# Nanobody design review: YqeC

The target was the bacterial 6-phosphogluconate dehydrogenase YqeC.

Target sequence: MQLGMIGLGRMGANMVRRLIKQGHRSVVFDSSSKAVEELVREKAEGSTSLEDLVAKLEKPRAVWLMVPAAEQKDRSVAAHAG

Starting nanobody: QVQLVESGGGLVQAGGSLRLSCAASGRTSGISVMGWFRQAPGKEREFVAAIIPSIDGTYYADSVKGRFTISRDNAKNTVYLQMNSLKPEDTAVYYCAALRGGYGMILAPSSYNYWGQGTQVTVSS

Folding the sequences together gives this model.
């Protein structure tokens, strides 16, 4: 399985590491080149832009977004469950 | 709660152009992706284009790349789809969609939380 990953904060990076440990391939992108380089050292395939990431994916493409949420608190507050 | 309203659809001859708009209103601060999908009669809804503001990224389905351009108004929660060199195969209902939160499969309709009502685009030969 090959998966494109956009967003390499703690959750995104750990997901990529898990995929690689399980024998899957991942093409990764983040606005921080340092975050990309760190995962390339751990056997991910790096990319320099979303366009570059997509060009490296085999079809059919699977692209996962994992970025910090900028949401309102409504999803994390129990009062919104009603 | 987010409302999406599409506009700009219509009838156009092959080779022509149309510009679709999608205005988002309500609690839009948590939206991470705005996208366009389309559905032709008898077919499944398919991905057309997406814009991801946090990474200044755009992505296009292969069938429209080079002909369609997605863009966003920097002052508003409005996205546009400029459709050039239209073909009869582009005939479909076009839907604006929004993905709320920080994760999802951006090419899959099931990842999008909010949808507009759709606008018809008809391209005659």
């Amino acid at each position: 399985m090959q998966l494109g990953m956009i967003g390499l904060g703690r959750m995104g990076a750990n997901m990529v590491r898990r995929l690689i440990k399980q024998g899957h391939r991942s093409v990764v992108f983040d606005s921080s080149s340092k975050a990309v380089e760190e995962l390339v050292r751990e056997k991910a395939e790096g990319s320099t832009s979303l366009e570059d990431l997509v060009a490296k994916l085999e079809k059919p493409r699977a692209v996962w977004l994992m970025v910090p949420a900028a949401e309102q608190k409504d999803r994390s507050v129990a009062a919104h469950a009603g | 709660q987010v409302q999406l309203v599409e506009s700009g659809g219509g009838l156009v001859q092959a080779g022509g152009s149309l510009r679709l708009s999608c205005a988002a209103s309500g609690r839009t601060s948590g939206i991470s992706v705005m996208g366009w999908f389309r559905q032709a009669p008898g077919k499944e809804r398919e991905f057309v284009a997406a814009i991801i503001p946090s990474i200044d990224g755009t992505y296009y389905a292969d069938s429209v790349k080079g002909r369609f351009t997605i863009s966003r108004d920097n002052a508003k929660n409005t996205v546009y789809l400029q459709m050039n060199s239209l073909k009869p195969e582009d005939t479909a209902v076009y839907y604006c969609a929004a993905l709320r939160g920080g994760y999802g499969m951006i090419l899959a309709p099931s990842s999008y939380n909010y949808w507009g009502q759709g606008t018809q685009v008809t391209v005659s030969s």

All structures and binding outcomes here were computed, and none was measured experimentally.

## CDR3 and the neighbouring CDR2

Introducing Y103Q into the binder (numbered sequentially along the chain) raised its predicted affinity. In CDR3, both tyrosine and glutamine lay against target Trp64 and Met66, so the contacts did not explain the gain. A slimmer, more flexible side chain may have fitted these bulky neighbours more easily. The mutation was carried forward.

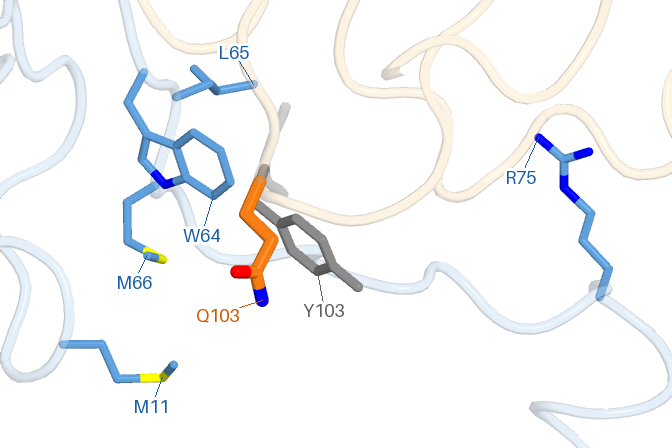
Y103Q, with the old side chain in gray, the new one in orange and target residues, including Trp64 and Met66, in blue. Throughout, dashed lines are the polar contacts of just the one model drawn; the text goes by what most predictions agree on, which may be fewer bonds.

The I52V+A108G variant, modelled with the target, was seemingly a stronger binder and became the best design so far. Shortening CDR2 residue 52 replaced packing against target Leu65 with glancing contacts to target Leu50 and Leu65, while CDR3 residue 108 had no lasting contact in either form. Binder Ile106 gained target Leu50, and binder Leu107 shifted from target Arg61 to Val63. The smaller residues perhaps let CDR3 settle differently, though neither could be credited alone.

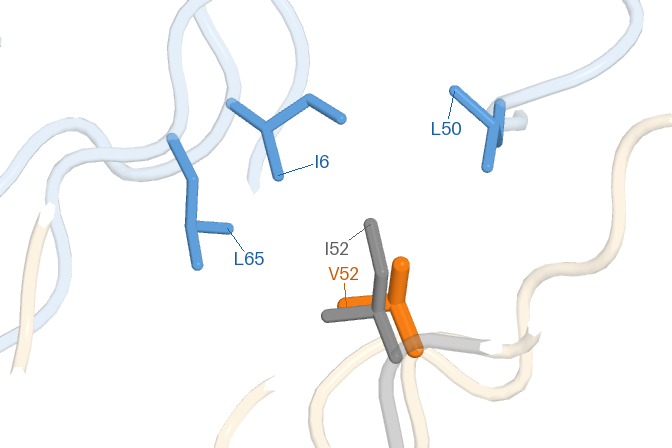
I52V beside target Ile6, Leu50 and Leu65.

According to the prediction, G102D+G104E bound far worse than the best design so far. The two CDR3 glycines had formed backbone hydrogen bonds with target Val67 and Leu65, respectively, and the variant could not be placed reliably. Adding acidic side chains along this hydrophobic stretch may have disrupted the pairing.

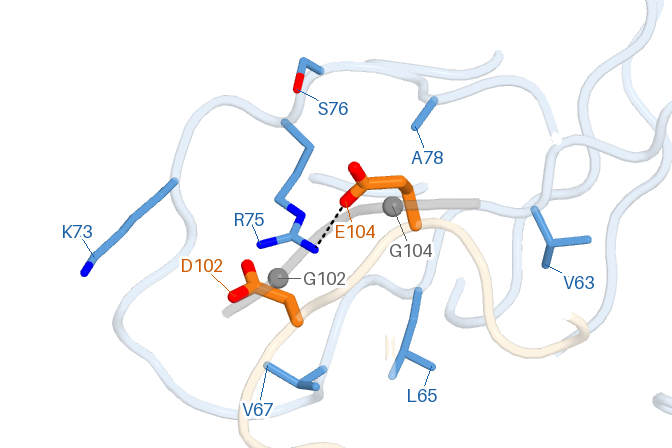
G102D+G104E with target residues including Val63, Leu65 and Val67.

The model indicated that G102K left the interface about as strong as before, and the mutation was not kept. Lysine preserved the backbone bond to target Val67, so that bond did not require glycine. Binder Val52 gained packing with target Leu65, and binder Gln103 a hydrogen bond to target Trp64, without a net benefit.

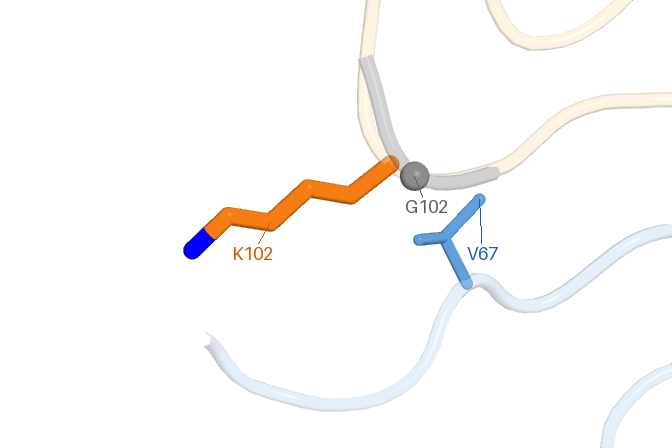
G102K beside target Val67.

Introducing G57Y+G104K sharply lowered the predicted affinity. Gly57 in CDR2 had only grazed target Leu50, whereas binder Gly104 had paired with the backbone of target Leu65. No dependable binding arrangement emerged. Variants with either charge at 104 had now failed, suggesting little room for a side chain there, although both carried a second mutation.

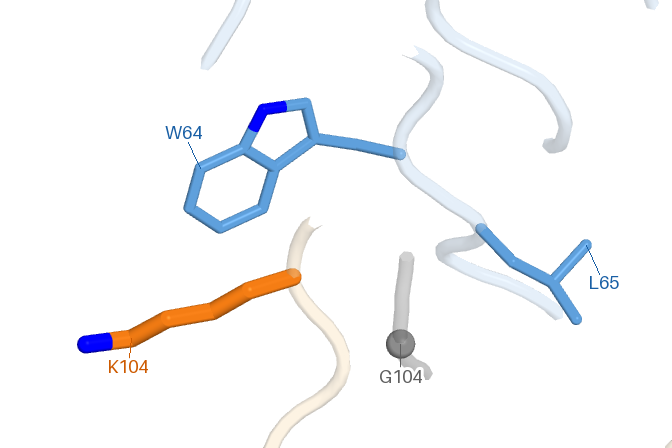
G104K beside target Trp64 and Leu65.

In the modelled complex, P53W+Q103Y appeared to be a weaker binder. CDR2 residue 53 made no persistent contact as proline or tryptophan, and the restored Tyr103 met target Trp64 and Met66, as glutamine had. The loss agreed with the earlier preference for glutamine, but removing the proline could also have altered the shape of CDR2.

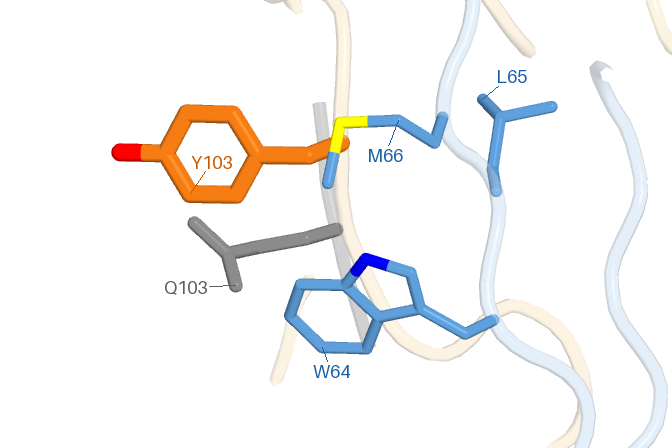
Q103Y with target Trp64, Leu65 and Met66.

## CDR1 and the hydrophobic contacts of CDR2 and CDR3

The S32V+I55V variant was predicted to bind worse than the best design so far. In CDR1, Val32 rested against target Leu65 and Val67, which serine had only brushed. In CDR2, Val55 retained isoleucine's contacts with target Ile6 and Phe29, but binder Ile106 lost target Leu50. The shorter residue at 55 may have filled its hydrophobic site less well, or Val32 may have shifted the binder.

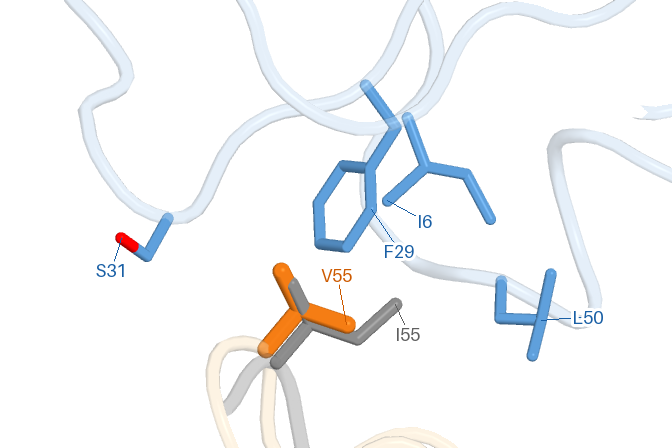
I55V with target Ile6, Phe29, Ser31 and Leu50.

Modelling showed S32D+G102L greatly weakening the interface. Binder Ser32 had sat lightly by target Leu65 and Val67, and binder Gly102 had bonded to the latter's backbone, but the variant's position on the target was uncertain. Since lysine had been tolerated at 102, a carboxylate at 32 beside nonpolar residues was a plausible cause, though the branched leucine could not be excluded.

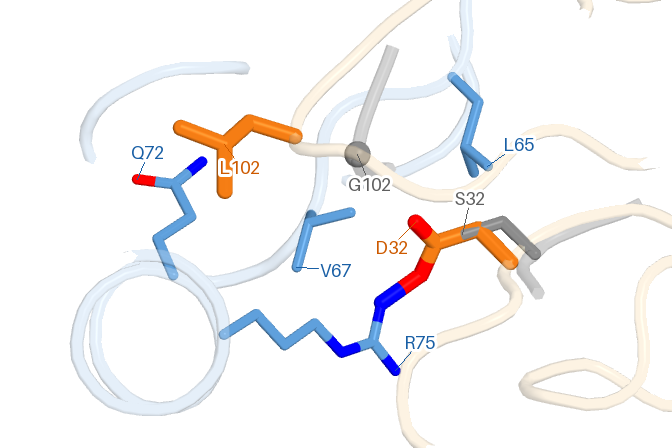
S32D+G102L with target Leu65, Val67, Gln72 and Arg75.

Introducing Q103F+M105N lowered the computed affinity. Phenylalanine kept glutamine's partners, target Trp64 and Met66. Binder Met105 had nestled against target Leu3, Ala62 and Trp64, whereas asparagine retained only Trp64 and added a hydrogen bond to the backbone of target Val63. That bond may have been poor compensation for the lost hydrophobic packing, although this variant did not separate the two mutations.

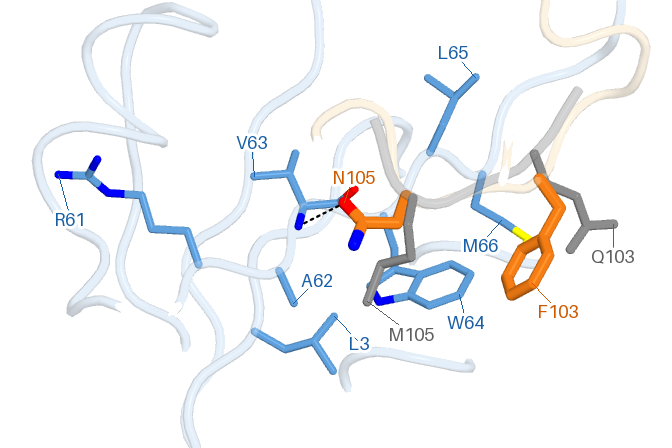
Q103F+M105N with target residues including Leu3, Ala62, Val63, Trp64 and Met66.

The S29G variant, modelled with the target, seemed no different as a binder. This CDR1 position exchanged a faint contact with target Ala70 for an equally faint one with Glu71, suggesting that the serine contributed little.

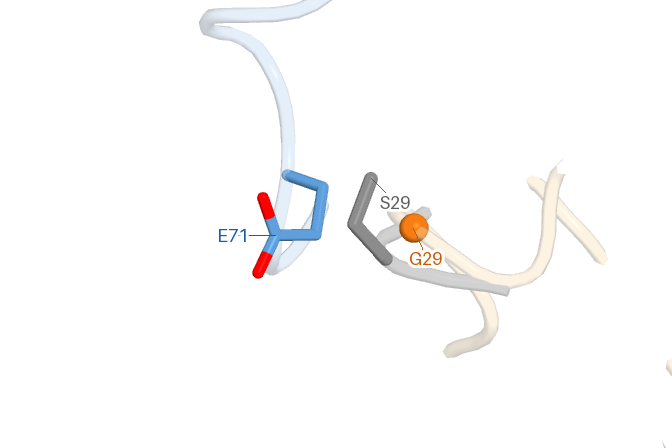
S29G near target Glu71, with the old binder laid onto the new pose.

According to the prediction, S29P bound about as well as the best design so far. Proline likewise skimmed target Glu71 in place of Ala70. With flexible glycine and rigid proline both tolerated, the position appeared undemanding, and neither mutation was kept.

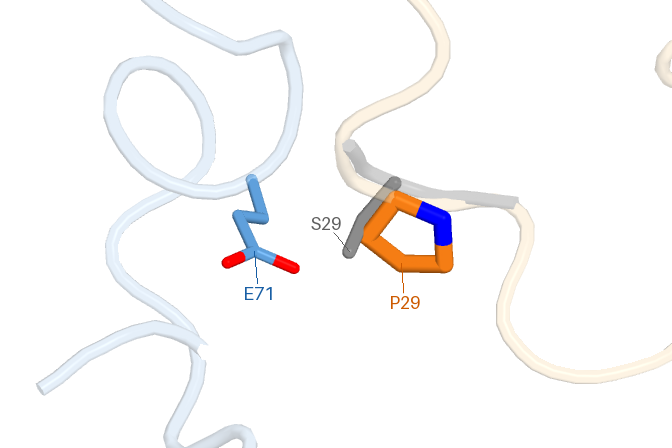
S29P near target Glu71, with the old binder superimposed on the new pose.

The model indicated that S29D+L107A strengthened the interface, and both mutations were carried forward. Neither new residue held a stable contact: position 29 gave up its brush with target Ala70, and 107 its packing against target Val63. Binder Tyr59 picked up Val63, while binder Ile55 gained target Leu50 as Ile106 lost it. This redistribution may have helped, but the contacts gave no clear explanation.

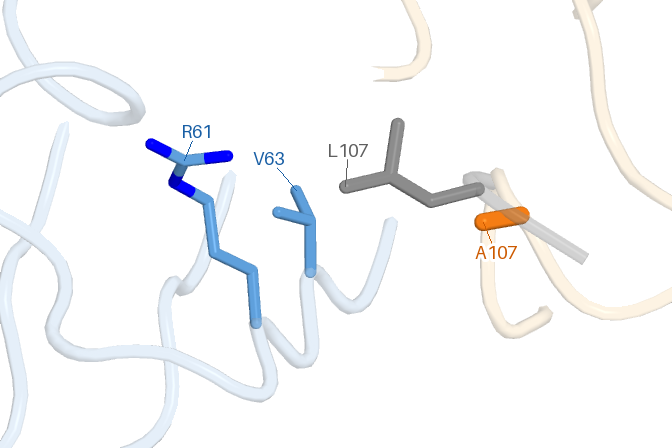
L107A beside target Arg61 and Val63.

## The surface around target Leu50, Val54 and Val63

Introducing Y59S lowered the predicted affinity. The CDR2 tyrosine had spanned target Leu50, Val54 and Val63, whereas serine reached only Leu50. Binder Met105 gained target Val63 and binder Ile106 regained target Leu50, apparently too little to replace the ring's coverage in this background.

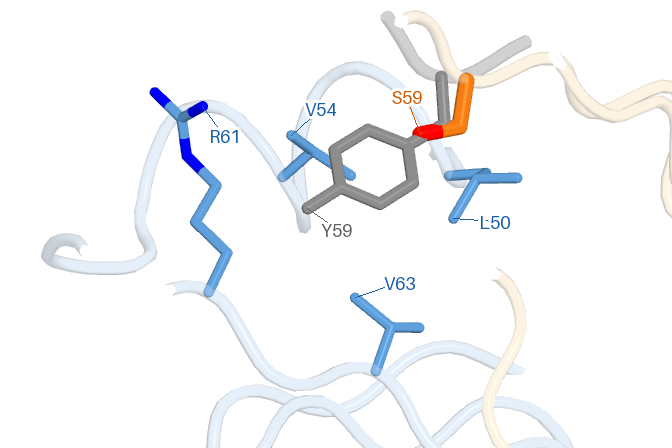
Y59S with target Leu50, Val54, Arg61 and Val63.

Modelled in complex, Y59S+G102K+A107L was seemingly a stronger binder and became the best design so far. Binder Ser59 again lost target Val54 and Val63, but the restored Leu107 now covered target Arg61 and Val63, and Lys102 kept the backbone bond to target Val67. As with G102K alone, binder Val52 met target Leu65 and binder Gln103 hydrogen-bonded to target Trp64. Target Leu50 passed from binder Ile55 to Ile106. Leucine may have compensated for the missing tyrosine, since either could cover Val63, but the gain belonged to the combination.

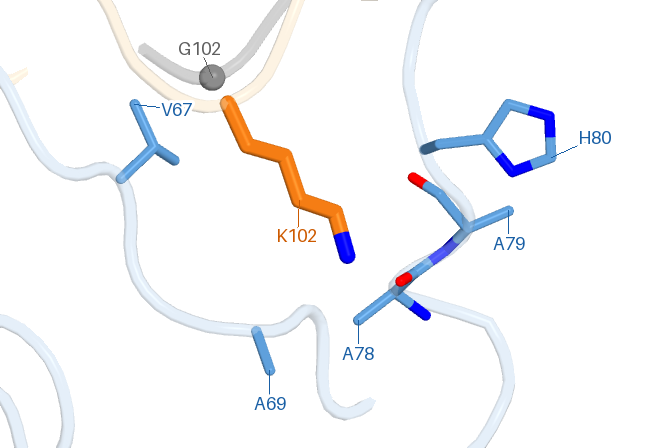
G102K with target residues including Val67 and Ala69.

## CDR3 side chains facing target Arg61 to Met66

The L107Y variant was predicted to bind far worse than the best design so far. Tyrosine contacted target Arg61 and Val63 just as leucine had, and binder Ile55 regained target Leu50, so the contacts did not account for the drop. The larger, rigid ring perhaps fitted less well than an aliphatic side chain.

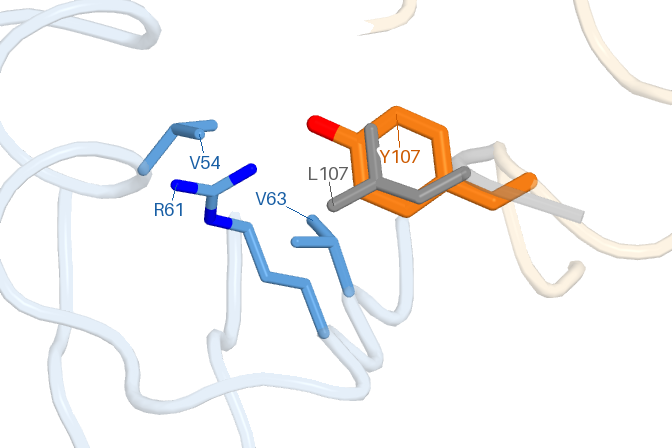
L107Y with target Val54, Arg61 and Val63.

In the model, Q103F weakened the interface. Phenylalanine stayed against target Trp64 and Met66 and also reached Met15, but gave up glutamine's hydrogen bond to Trp64. Binder Met105 lost target Leu3 and Ala62 as well, suggesting that the ring gained its contact at the expense of neighbouring packing.

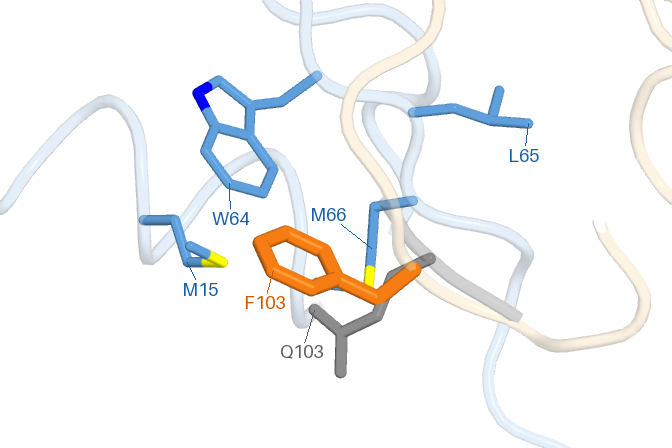
Q103F with target Met15, Trp64, Leu65 and Met66.

Introducing L107A greatly lowered the predicted affinity. Alanine lost leucine's contacts with target Arg61 and Val63, and nothing was gained elsewhere. The same mutation had been part of an improvement when binder Tyr59 could cover Val63. With serine at 59, that substitute was absent, which probably explained the difference.

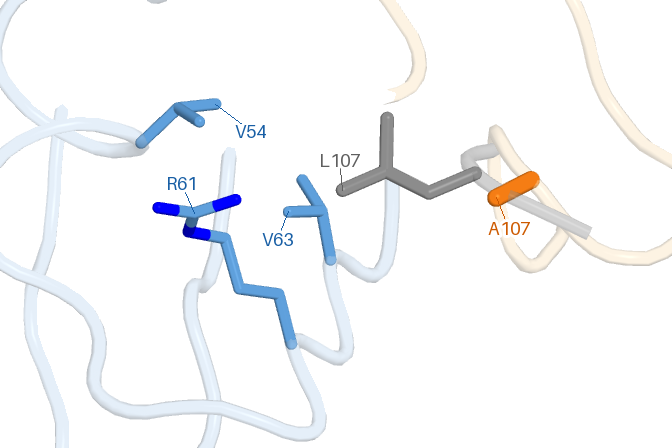
L107A with target Val54, Arg61 and Val63.

## The interface as a whole

The best design overall came from the Y59S+G102K+A107L variant and was predicted to bind far better than the starting nanobody, with a confidently modelled interface. It differed from the start by S29D+I52V+Y59S+G102K+Y103Q+A108G, position 107 having returned to leucine.

Final nanobody: QVQLVESGGGLVQAGGSLRLSCAASGRTDGISVMGWFRQAPGKEREFVAAIVPSIDGTSYADSVKGRFTISRDNAKNTVYLQMNSLKPEDTAVYYCAALRGKQGMILGPSSYNYWGQGTQVTVSS

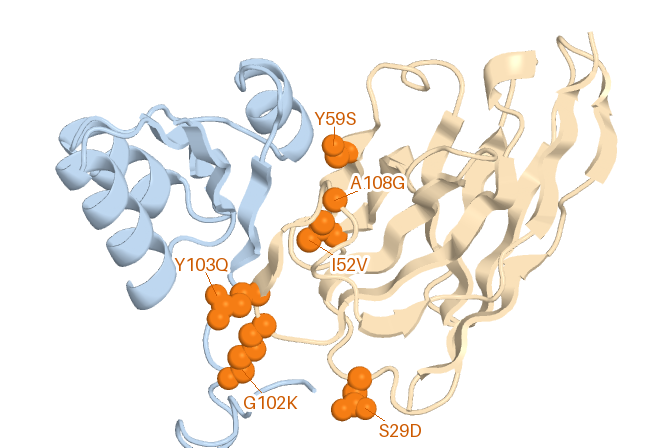
The final complex, with the target in pale blue, the binder in pale orange and side chains that differ from the start as orange spheres.

The predictions favored a CDR3 whose residues 102, 104 and 106 paired backbone to backbone with target Val67, Leu65 and Val63. Position 102 accepted glycine or lysine, while 104 was safest as glycine. Glutamine at 103 suited target Trp64 and Met66 better than tyrosine or phenylalanine did. Hydrophobic side chains completed the loop: Met105 against target Leu3, Ala62 and Trp64, Ile106 against target Leu50, Val63 and Leu65, and Leu107 against target Arg61 and Val63.

Outside CDR3, the favored design placed Val52 against target Leu65, Ile55 against target Ile6 and Phe29, and Ser59 against target Leu50. Framework Asp62 formed salt bridges with target Lys59 and Arg61, although, like Ile106, it was never varied.

The predictions argued most directly against those aromatic rings at binder position 103, tyrosine at 107, and small residues at both 59 and 107 together. Charge at 32 or 104 and shorter side chains at 55 or 105 also looked unfavorable, but that evidence came only from paired mutations.